Biochemist: The binder covers a surface where the target's helices meet a short strand and nearby loops, with greasy side chains bordered by arginines. The target is an HNH endonuclease signature motif containing protein from Streptomyces, possibly just one domain of it.

The target sequence is: MQTDAREKDMRRFWSKVMVDASGCLLWTAGQIGNGYGQFYFQGRSVLAHRFAFTVLVGAIPEGLQLDHLCRVRSCVNPNHLEPVTARENVLRGETTPAANLAKAACPAGHVYDATNTRIRANGSRECRTCDAAREQKRREEHNAQRRERWAANREAINARRRGRRAAQRDPR

The starting design, a 67-residue minibinder, is: QENPFKYFREILKDIEEKIKKTKKINPDAYENFKLLKKIVREQKEETKEKRKARGEPVDEEDEEEEQ

Modelled complex:
């Protein structure tokens, strides 16, 4: 009985979520005036991103808020959410609107969304698109060096064969 | 865009990694995650049925991820 009610609520919740190409999970139903998703649960209005975090990660520590690392307020992807104090959340909003915009993309211009962002244990962000390009370049360089080694080795073998054949010739 | 489920795979993998890192905090997280995976699978099958009814192609890459 409780399992059926939980499953019904979960199905209703996730039916209102759309996957974005950026990697965000976007709430598609009602929103409150500041852009956060609104979900009615057990007769109360709750924030959709808080609901998603609670069910997939765990209880949000008392007095903490969830900061959207992706800067998309309707996003409910728990990997885009970080529990922070209200003071920390205000400081992040006050430090620099221009700096926050610059942090939205890597130096090459790739947007830091969940699909393109890997968040390290130390909290730093990596651009997956740039990492893939570097790995492809390294693979191409490795293959080119391998081809050069094979070509150089074949030429060295052929040069030894030519030299050995010339040394075996009678002087005449 | 045309096949949102290719992005779902990456997102679900990342969510599972986060659950593993917080395993001591929410013992129900894996059950809720398994239910999410079930819901996503059902949505993918429903989308395939709608595309077949409209005569649109089905993305074969998603079928590889079902198991």
């Amino acid at each position: 009985m409780q399992t059926d009610a939980r499953e019904k609520d979960m199905r209703r919740f996730w039916s209102k979520v759309m996957v974005d190409a950026s990697g965000c999970l976007l709430w598609t139903a009602g929103q409150i005036g500041n852009g956060y998703g609104q979900f009615y649960f057990q007769g109360r209005s709750v924030l959709a991103h808080r609901f998603a975090f609670t069910v997939l990660v765990g209880a949000i520590p008392e007095g903490l808020q969830l900061d959207h690392l992706c800067r998309v307020r309707s996003c409910v992807n728990p990997n885009h959410l970080e529990p922070v104090t209200a003071r920390e959340n205000v400081l992040r909003g006050e430090t620099t609107p221009a700096a926050n915009l610059a942090k939205a993309a890597c130096p090459a211009g790739h947007v830091y969304d969940a699909t393109n962002t890997r968040i390290r244990a130390n909290g730093s962000r990596e651009c997956r698109t740039c990492d893939a390009a570097r790995e492809q370049k390294r693979r191409e360089e490795h293959n080119a060096q391998r081809r050069e080694r094979w070509a150089a080795n074949r030429e060295a073998i052929n040069a030894r064969r030519r030299g050995r054949r010339a040394a075996q010739r009678d002087p005449r | 865009q045309e096949n949102p489920f290719k992005y779902f795979r990456e997102i679900l993998k990342d969510i599972e990694e986060k659950i593993k890192k917080t395993k001591k905090i929410n013992p129900d997280a894996y059950e809720n995650f398994k239910l999410l995976k079930k819901i996503v699978r059902e949505q993918k099958e429903e989308t395939k049925e709608k595309r077949k009814a409209r005569g649109e192609p089905v993305d074969e890459e998603d079928e590889e991820e079902e198991q």

Structural biologist: Every structure and binding outcome here is computed, not measured. Each candidate is compared with the template, the best design so far. Substitutions are always in the binder, and the residues they contact belong to the target.

Biochemist: Take p.Glu17Leu, p.Glu31Leu, p.Phe33Lys and p.Ile39Tyr. Glu17 has no lasting contact, Glu31 grazes Arg6, Phe33 grazes Leu56, and Ile39 rests against Met10, Arg11 and Trp14. Does the modelled complex tighten or loosen?

Structural biologist: It loosens greatly, and no reliable placement emerges. Tyrosine may crowd the site of Ile39, or lysine may be unwelcome beside the target's greasy Leu56.

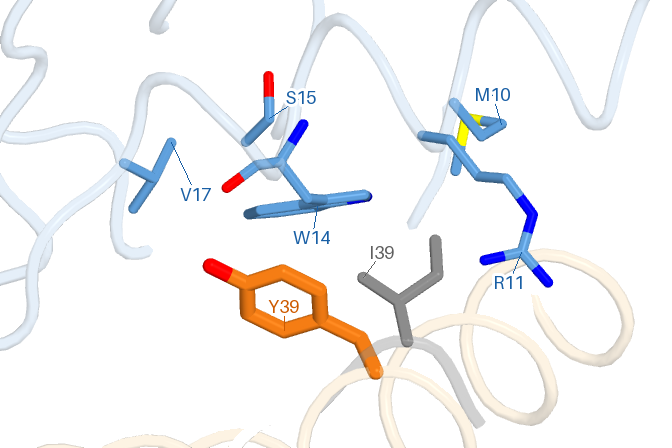
The p.Ile39Tyr substitution overlaid on the template pose near target Met10, Arg11 and Trp14, with the old side chain gray, the new one orange and target residues blue. Dashes in these pictures mark polar contacts in a single prediction; only those that persist from model to model count as bonds in the text.

Biochemist: Consider p.Asn32Asp, p.Leu36Gln, p.Glu42Ile and p.Gln43Phe. Asn32 hydrogen-bonds to Arg6 and the Val55 backbone and contacts Met10. Leu36 lies against Trp14 and Leu56, Glu42 salt-bridges Arg11, and Gln43 skims Trp14 and Ser15. Any predicted binding penalty?

Structural biologist: Yes, a large one, with no trustworthy pose. Aspartate lacks asparagine's hydrogen-bond donor, glutamine is polar for a greasy patch, and isoleucine cannot form a salt bridge. Any could matter.

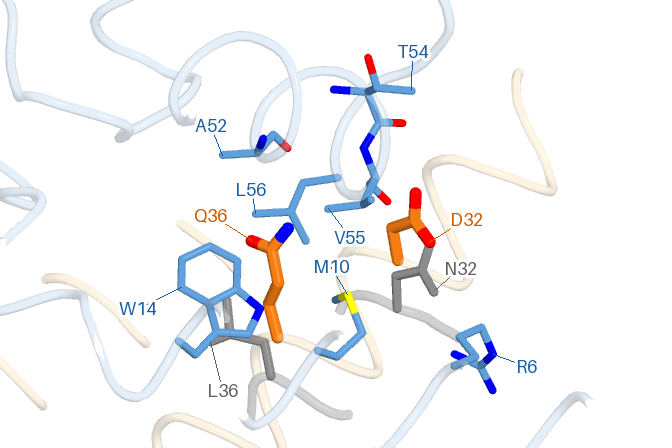
The p.Asn32Asp and p.Leu36Gln substitutions overlaid on the template pose near target Arg6, Trp14, Val55 and Leu56.

Biochemist: What about p.Tyr7Phe, p.Glu10Trp, p.Asn26His and p.Phe33Tyr? Tyr7 leans on Ala21, Glu10 has no regular partner, Asn26 meets Val57 and Gly58, and Phe33 grazes Leu56. Does predicted binding weaken or strengthen?

Structural biologist: It weakens. Loop residue His26 keeps Gly58 but loses Val57, while the other three behave as before. That small difference hardly explains the result.

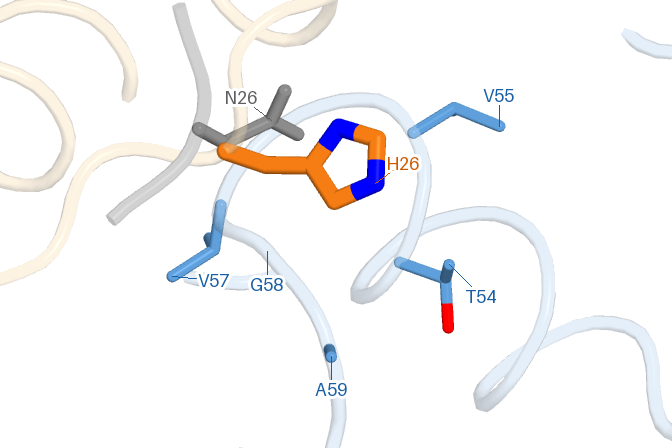
The p.Asn26His substitution beside target Val57 and Gly58.

Biochemist: Take p.Tyr7Trp, p.Glu10Met, p.Glu31Asp and p.Leu36Tyr. The old residues touch Ala21, nothing steadily, Arg6 lightly, and Trp14 with Leu56, respectively. Which way, if any, does predicted binding move?

Structural biologist: Sharply downward, leaving the pose uncertain. Tyrosine may be too bulky for the space Leu36 fills, though nothing isolates it.

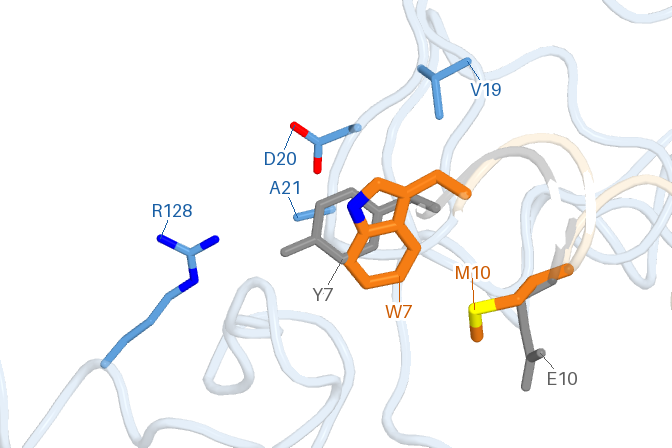
The p.Tyr7Trp and p.Glu10Met substitutions with target Val19, Asp20 and Ala21.

Biochemist: Consider p.Tyr7Arg, p.Lys20Leu, p.Thr22Arg and p.Asp28Glu. Tyr7 leans on Ala21, Thr22 brushes Val57, and the others have no lasting contact. Is predicted affinity enhanced over the template?

Structural biologist: Yes, enhanced, and all four enter the template. Arg7 lies along Val19 and hydrogen-bonds to the Ala21 backbone. Arg22 brushes Leu56 and Val57, Glu28 brushes Arg6, and Leu20 stays free. Binder Phe33 settles against Leu56, while Ile15 and Lys18 lose some packing. Arginine's greasy stem and polar tip plausibly suit the strand's edge, but credit is shared.

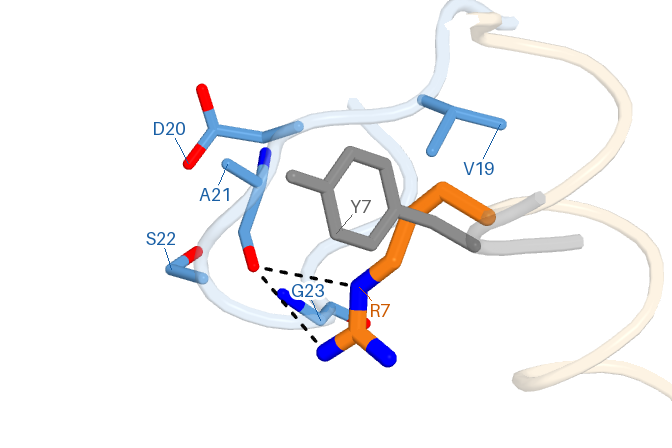
The p.Tyr7Arg substitution beside target Val19 and Ala21.

Biochemist: Now p.Ile19Leu, p.Arg22Ala, p.Glu28Asp and p.Leu36Gln. The first three only skim the target, at Leu56, Val57 or Arg6, while Leu36 nestles against Trp14 and Leu56. True or false: this is a weaker predicted binder.

Structural biologist: True, much weaker, with no dependable placement. Every candidate replacing Leu36 has fared this way, suggesting that the patch favors a moderately sized hydrocarbon side chain.

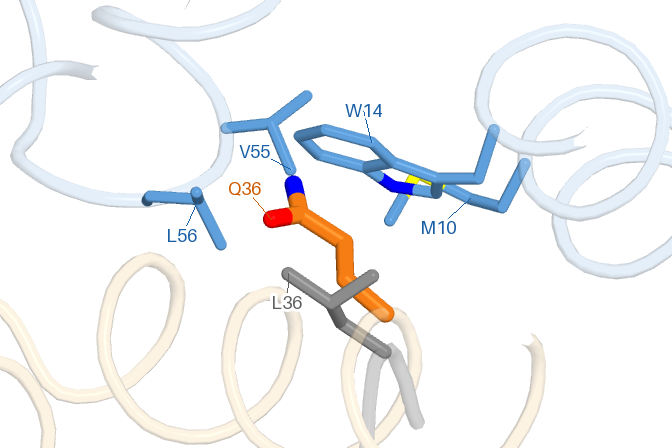
The p.Leu36Gln substitution overlaid on the template pose near target Trp14 and Leu56.

Biochemist: What about p.Arg7Thr, p.Phe8Val, p.Glu28Gln and p.Glu42Gln? Arg7 holds Val19 and Ala21, Phe8 covers Val19 and Leu25, Glu28 brushes Arg6, and Glu42 pairs with Arg11. Is the modelled complex tighter or looser?

Structural biologist: Looser. Thr7 and Gln42 disengage and Val8 reaches only Val19, though Gln28 presses closer to Arg6. Nearby contacts rearrange, with binder Ile11 losing Leu25. Shorter side chains and the missing salt bridge probably both cost something.

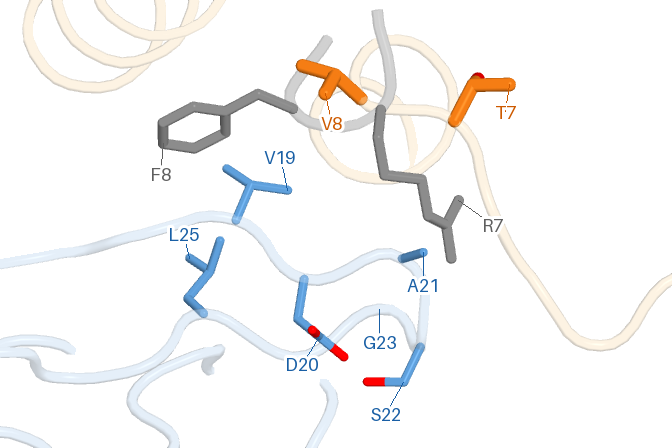
The p.Arg7Thr and p.Phe8Val substitutions near target Val19, Ala21 and Leu25.

Biochemist: Take p.Lys18Arg, p.Asn26Arg, p.Ile39Val and p.Glu42Asp. Lys18 touches Asn79, Asn26 now only skims Val57 and Gly58, Ile39 meets Met10, Arg11 and Trp14, and Glu42 pairs with Arg11. Any predicted penalty?

Structural biologist: Yes, a penalty. Arg18 hydrogen-bonds to Asn79 and the Pro78 backbone, Arg26 stays peripheral, and Asp42 keeps the salt bridge. Val39 retains only Arg11, so lost hydrophobic coverage may outweigh the gains.

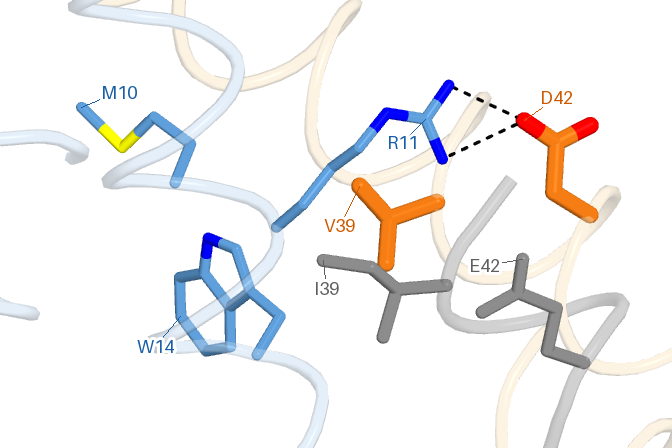
The p.Ile39Val and p.Glu42Asp substitutions beside target Met10, Arg11 and Trp14.

Biochemist: Consider p.Ile15Leu, p.Lys18Phe, p.Glu28Arg and p.Ala29Pro. Ile15 contacts Pro78, Lys18 meets Asn79, Glu28 brushes Arg6, and Ala29 sits against Leu56 and Val57. Does modelled binding weaken or strengthen?

Structural biologist: It weakens. Leu15 adds Asn79, Phe18 switches to Val57, and Pro29 keeps alanine's partners. Arg28 brings positive charge near the target's Arg6, so repulsion is a plausible contributor.

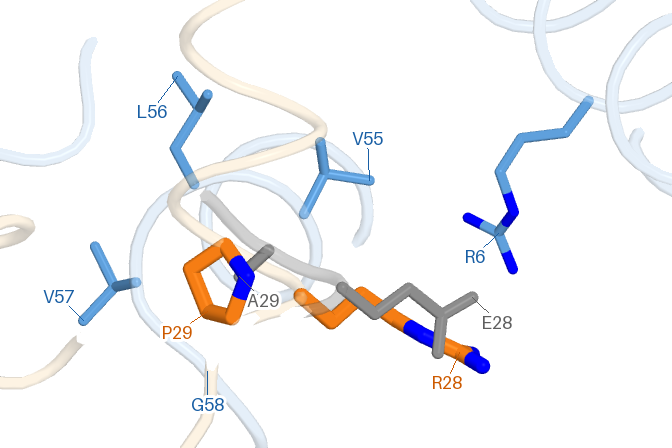
The p.Ala29Pro and p.Glu28Arg substitutions near target Arg6, Leu56 and Val57, with the old binder overlaid on the new pose.

Biochemist: And p.Ile15Leu, p.Glu28Gln, p.Ala29Phe and p.Glu42Asp? The old partners are Pro78, Arg6 faintly, Leu56 with Val57, and Arg11, respectively. Where does predicted binding go?

Structural biologist: Downward. Leu15 again adds Asn79, while Gln28 and Asp42 preserve their contacts. Phe29 trades Leu56 for Gly58, perhaps because a ring cannot fit where alanine does.

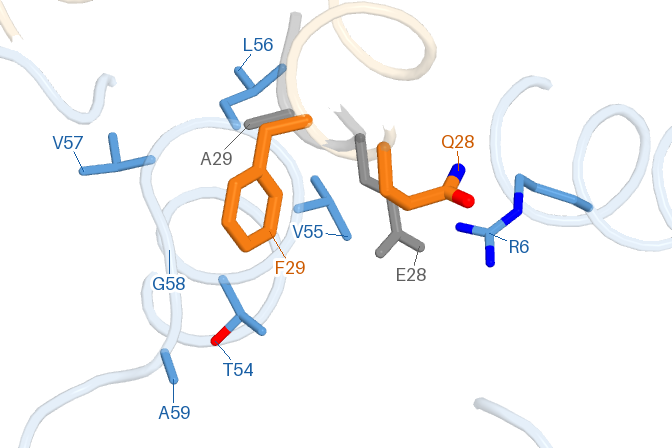
The p.Ala29Phe and p.Glu28Gln substitutions near target Arg6, Leu56, Val57 and Gly58.

Biochemist: Now p.Arg7Met, p.Lys18Arg, p.Ala29Leu and p.Ile39Pro. Arg7 holds Val19 and Ala21, Lys18 meets Asn79, Ala29 touches Leu56 and Val57, and Ile39 covers Met10, Arg11 and Trp14. Is predicted affinity enhanced?

Structural biologist: No, greatly diminished, and the placement is unreliable. Proline lacks the backbone hydrogen a helix needs, so Pro39 may distort the binder's second helix.

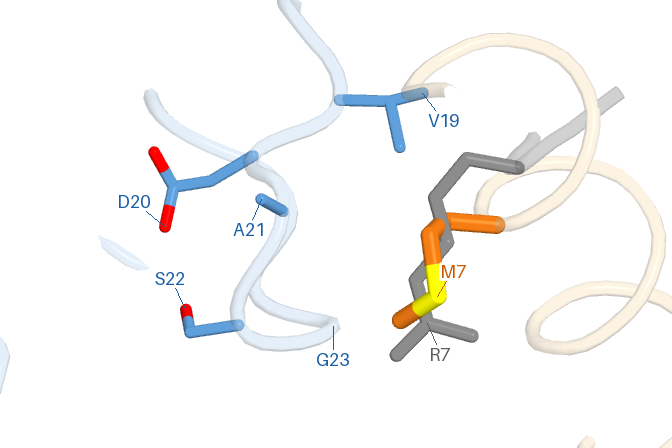
The p.Arg7Met substitution near target Val19 and Ala21.

Biochemist: Take p.Pro4Trp, p.Arg7Leu, p.Asn26Leu and p.Lys38Tyr. Pro4 grazes Val19, Arg7 holds Val19 and Ala21, Asn26 skims Val57 and Gly58, and Lys38 sits near the like-charged Arg11. True or false: predicted binding weakens.

Structural biologist: False; it barely shifts, and the template stays. Trp4 and Leu7 cover Val19, and Leu7 touches Ala21 without a hydrogen bond. Leu26 and Tyr38 make glancing contacts, while binder Ala29 loses Val57. Added packing and relieved repulsion may offset the losses.

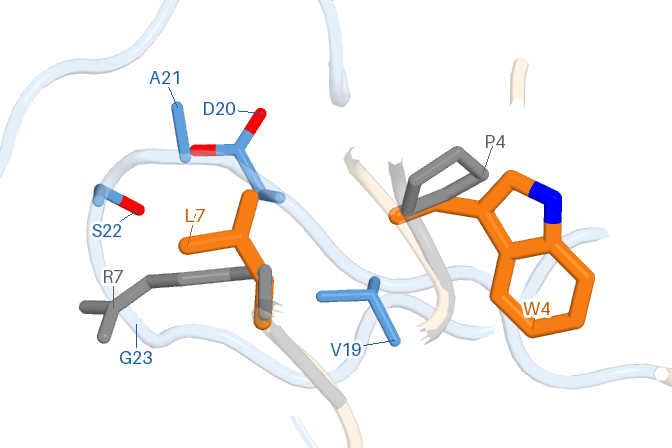
The p.Arg7Leu and p.Pro4Trp substitutions beside target Val19 and Ala21.

Biochemist: What about p.Phe8Met, p.Lys18Arg, p.Phe33Tyr and p.Lys34Leu? Phe8 covers Val19 and Leu25, Lys18 meets Asn79, Phe33 rests on Leu56, and Lys34 is free. Does the modelled complex tighten or loosen?

Structural biologist: It tightens, and all four join the template. Met8 keeps both partners, and Arg18 lies against Val57 while hydrogen-bonding to Asn79 and the Pro78 backbone. Tyr33 eases off Leu56, and Leu34 brushes Trp150 and Arg154. Binder Ile15 regains Leu56, and Arg7 adds a bond to the Ser22 backbone. Arg18 plausibly helps, although its appearance in poorer candidates shows that it guarantees nothing.

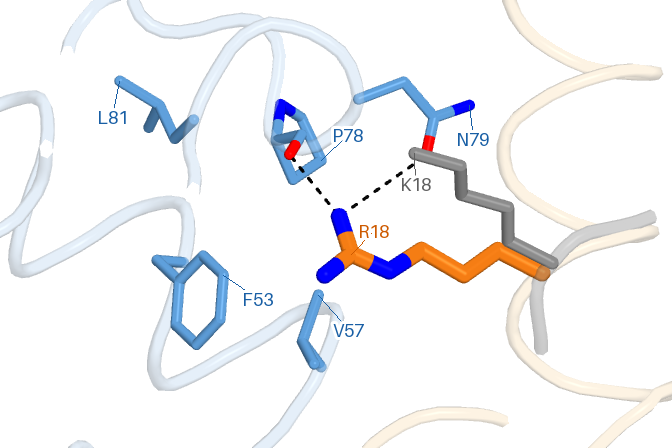
The p.Lys18Arg substitution near target Val57, Pro78 and Asn79, with the old binder overlaid on the new pose.

Biochemist: Consider p.Arg7Tyr, p.Asp14Glu, p.Tyr30Phe and p.Lys38Ile. Arg7 grips Val19, Ala21 and Ser22, Asp14 has a backbone hydrogen bond to Asn79, Tyr30 rests on Trp150, and Lys38 neighbors Arg11. Any predicted penalty?

Structural biologist: None, and no bonus either, so the template stands. The pose shifts: Tyr7 keeps only Ala21, Phe30 disengages, and Glu14 and Ile38 merely graze their partners. Relieved repulsion might compensate, but the contacts leave the tie unexplained.

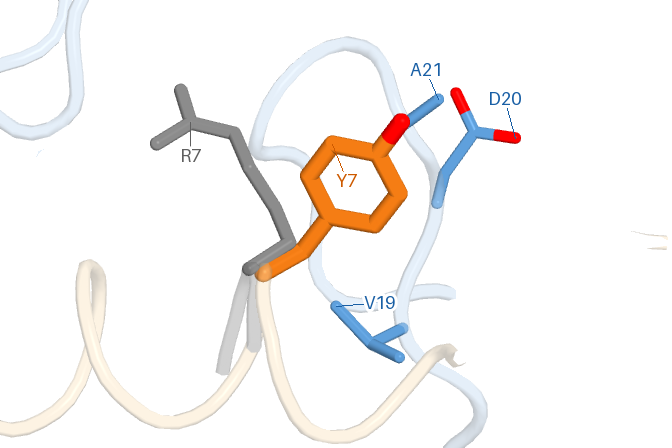
The p.Arg7Tyr substitution near target Val19 and Ala21, with the old binder overlaid on the new pose.

Biochemist: Now p.Arg7Lys, p.Ile11Leu, p.Glu16Arg and p.Leu20Phe. Arg7 grips Val19, Ala21 and Ser22, and Ile11 covers Gly23 and Leu25. In this template, Glu16 salt-bridges Arg147, and Leu20 touches Asn143 with a backbone hydrogen bond to Arg146. Is predicted binding weaker or stronger?

Structural biologist: Weaker, in a shifted pose. Leu11 keeps its partners, Lys7 retains only Val19, and Arg16 and Phe20 disengage. Reversing a charge opposite the target's arginine-rich helix probably contributes.

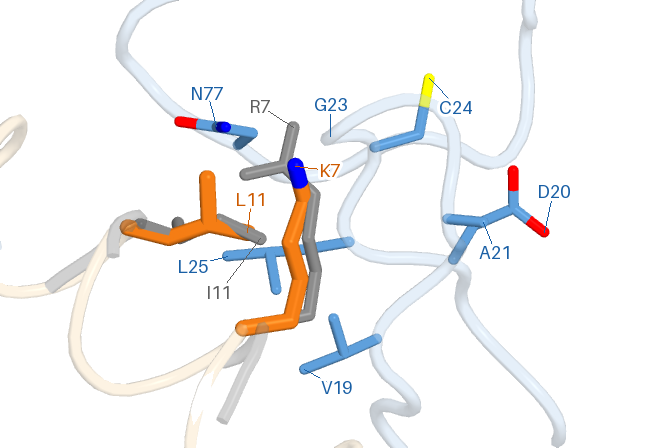
The p.Ile11Leu and p.Arg7Lys substitutions near target Val19, Gly23 and Leu25, with the old binder overlaid on the new pose.

Biochemist: Take p.Glu17Thr, p.Arg18Asp, p.Glu31Phe and p.Ile39Glu. Glu17 skims Arg139 and Asn143, Arg18 holds Val57, Pro78 and Asn79, Glu31 now salt-bridges Arg154, and Ile39 rests on Arg11. Which way does predicted binding move?

Structural biologist: Steeply downward, without a credible pose. Aspartate cannot donate arginine's hydrogen bonds, phenylalanine forfeits the salt bridge, and glutamate puts charge in a largely greasy neighborhood. Their effects cannot be separated.

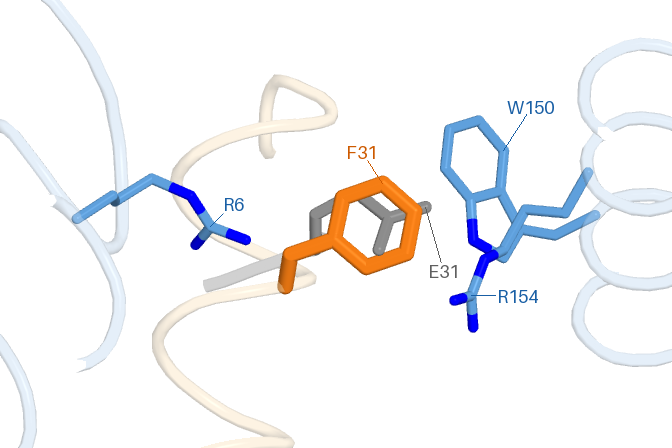
The p.Glu31Phe substitution overlaid on the template pose near target Arg6, Trp150 and Arg154.

Biochemist: Which design comes out best overall?

Structural biologist: The template carrying p.Tyr7Arg, p.Phe8Met, p.Lys18Arg, p.Lys20Leu, p.Thr22Arg, p.Asp28Glu, p.Phe33Tyr and p.Lys34Leu. Its predicted binding is far better than the starting design's, and its interface is modelled with confidence.

Its sequence is: QENPFKRMREILKDIEERILKRKKINPEAYENYLLLKKIVREQKEETKEKRKARGEPVDEEDEEEEQ

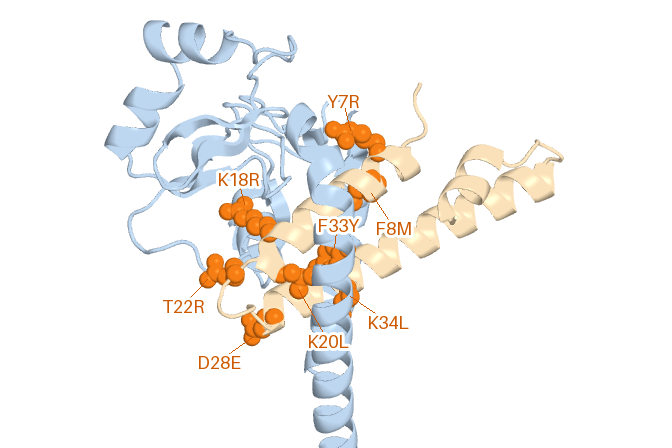
The whole final complex, with the target pale blue, the binder pale orange and side chains that differ from the start as orange spheres.

Biochemist: So what does this target want from a binder?

Structural biologist: The predictions favor a fitted hydrophobic center. On the binder's first helix, Met8, Ile11 and Ile15 cover target Val19, Leu25, Leu56 and Pro78. On the second, small Ala29 and aliphatic Leu35, Leu36 and Ile39 meet target Met10, Arg11, Trp14, Leu56 and Val57.

Around that center, they favor hydrogen-bond donors facing the target's backbone: binder Arg18, Asn32 and Arg7, although position 7 also accepts leucine or tyrosine in some combinations. Binder Glu16, Glu31 and Glu42 supply acids for target Arg147, Arg154 and Arg11.

They disfavor polar or bulky replacements at binder positions 36 and 39, proline within the second helix, large side chains at 29, and positive charge at 16 or 28. Because substitutions come in groups, each preference remains an inference.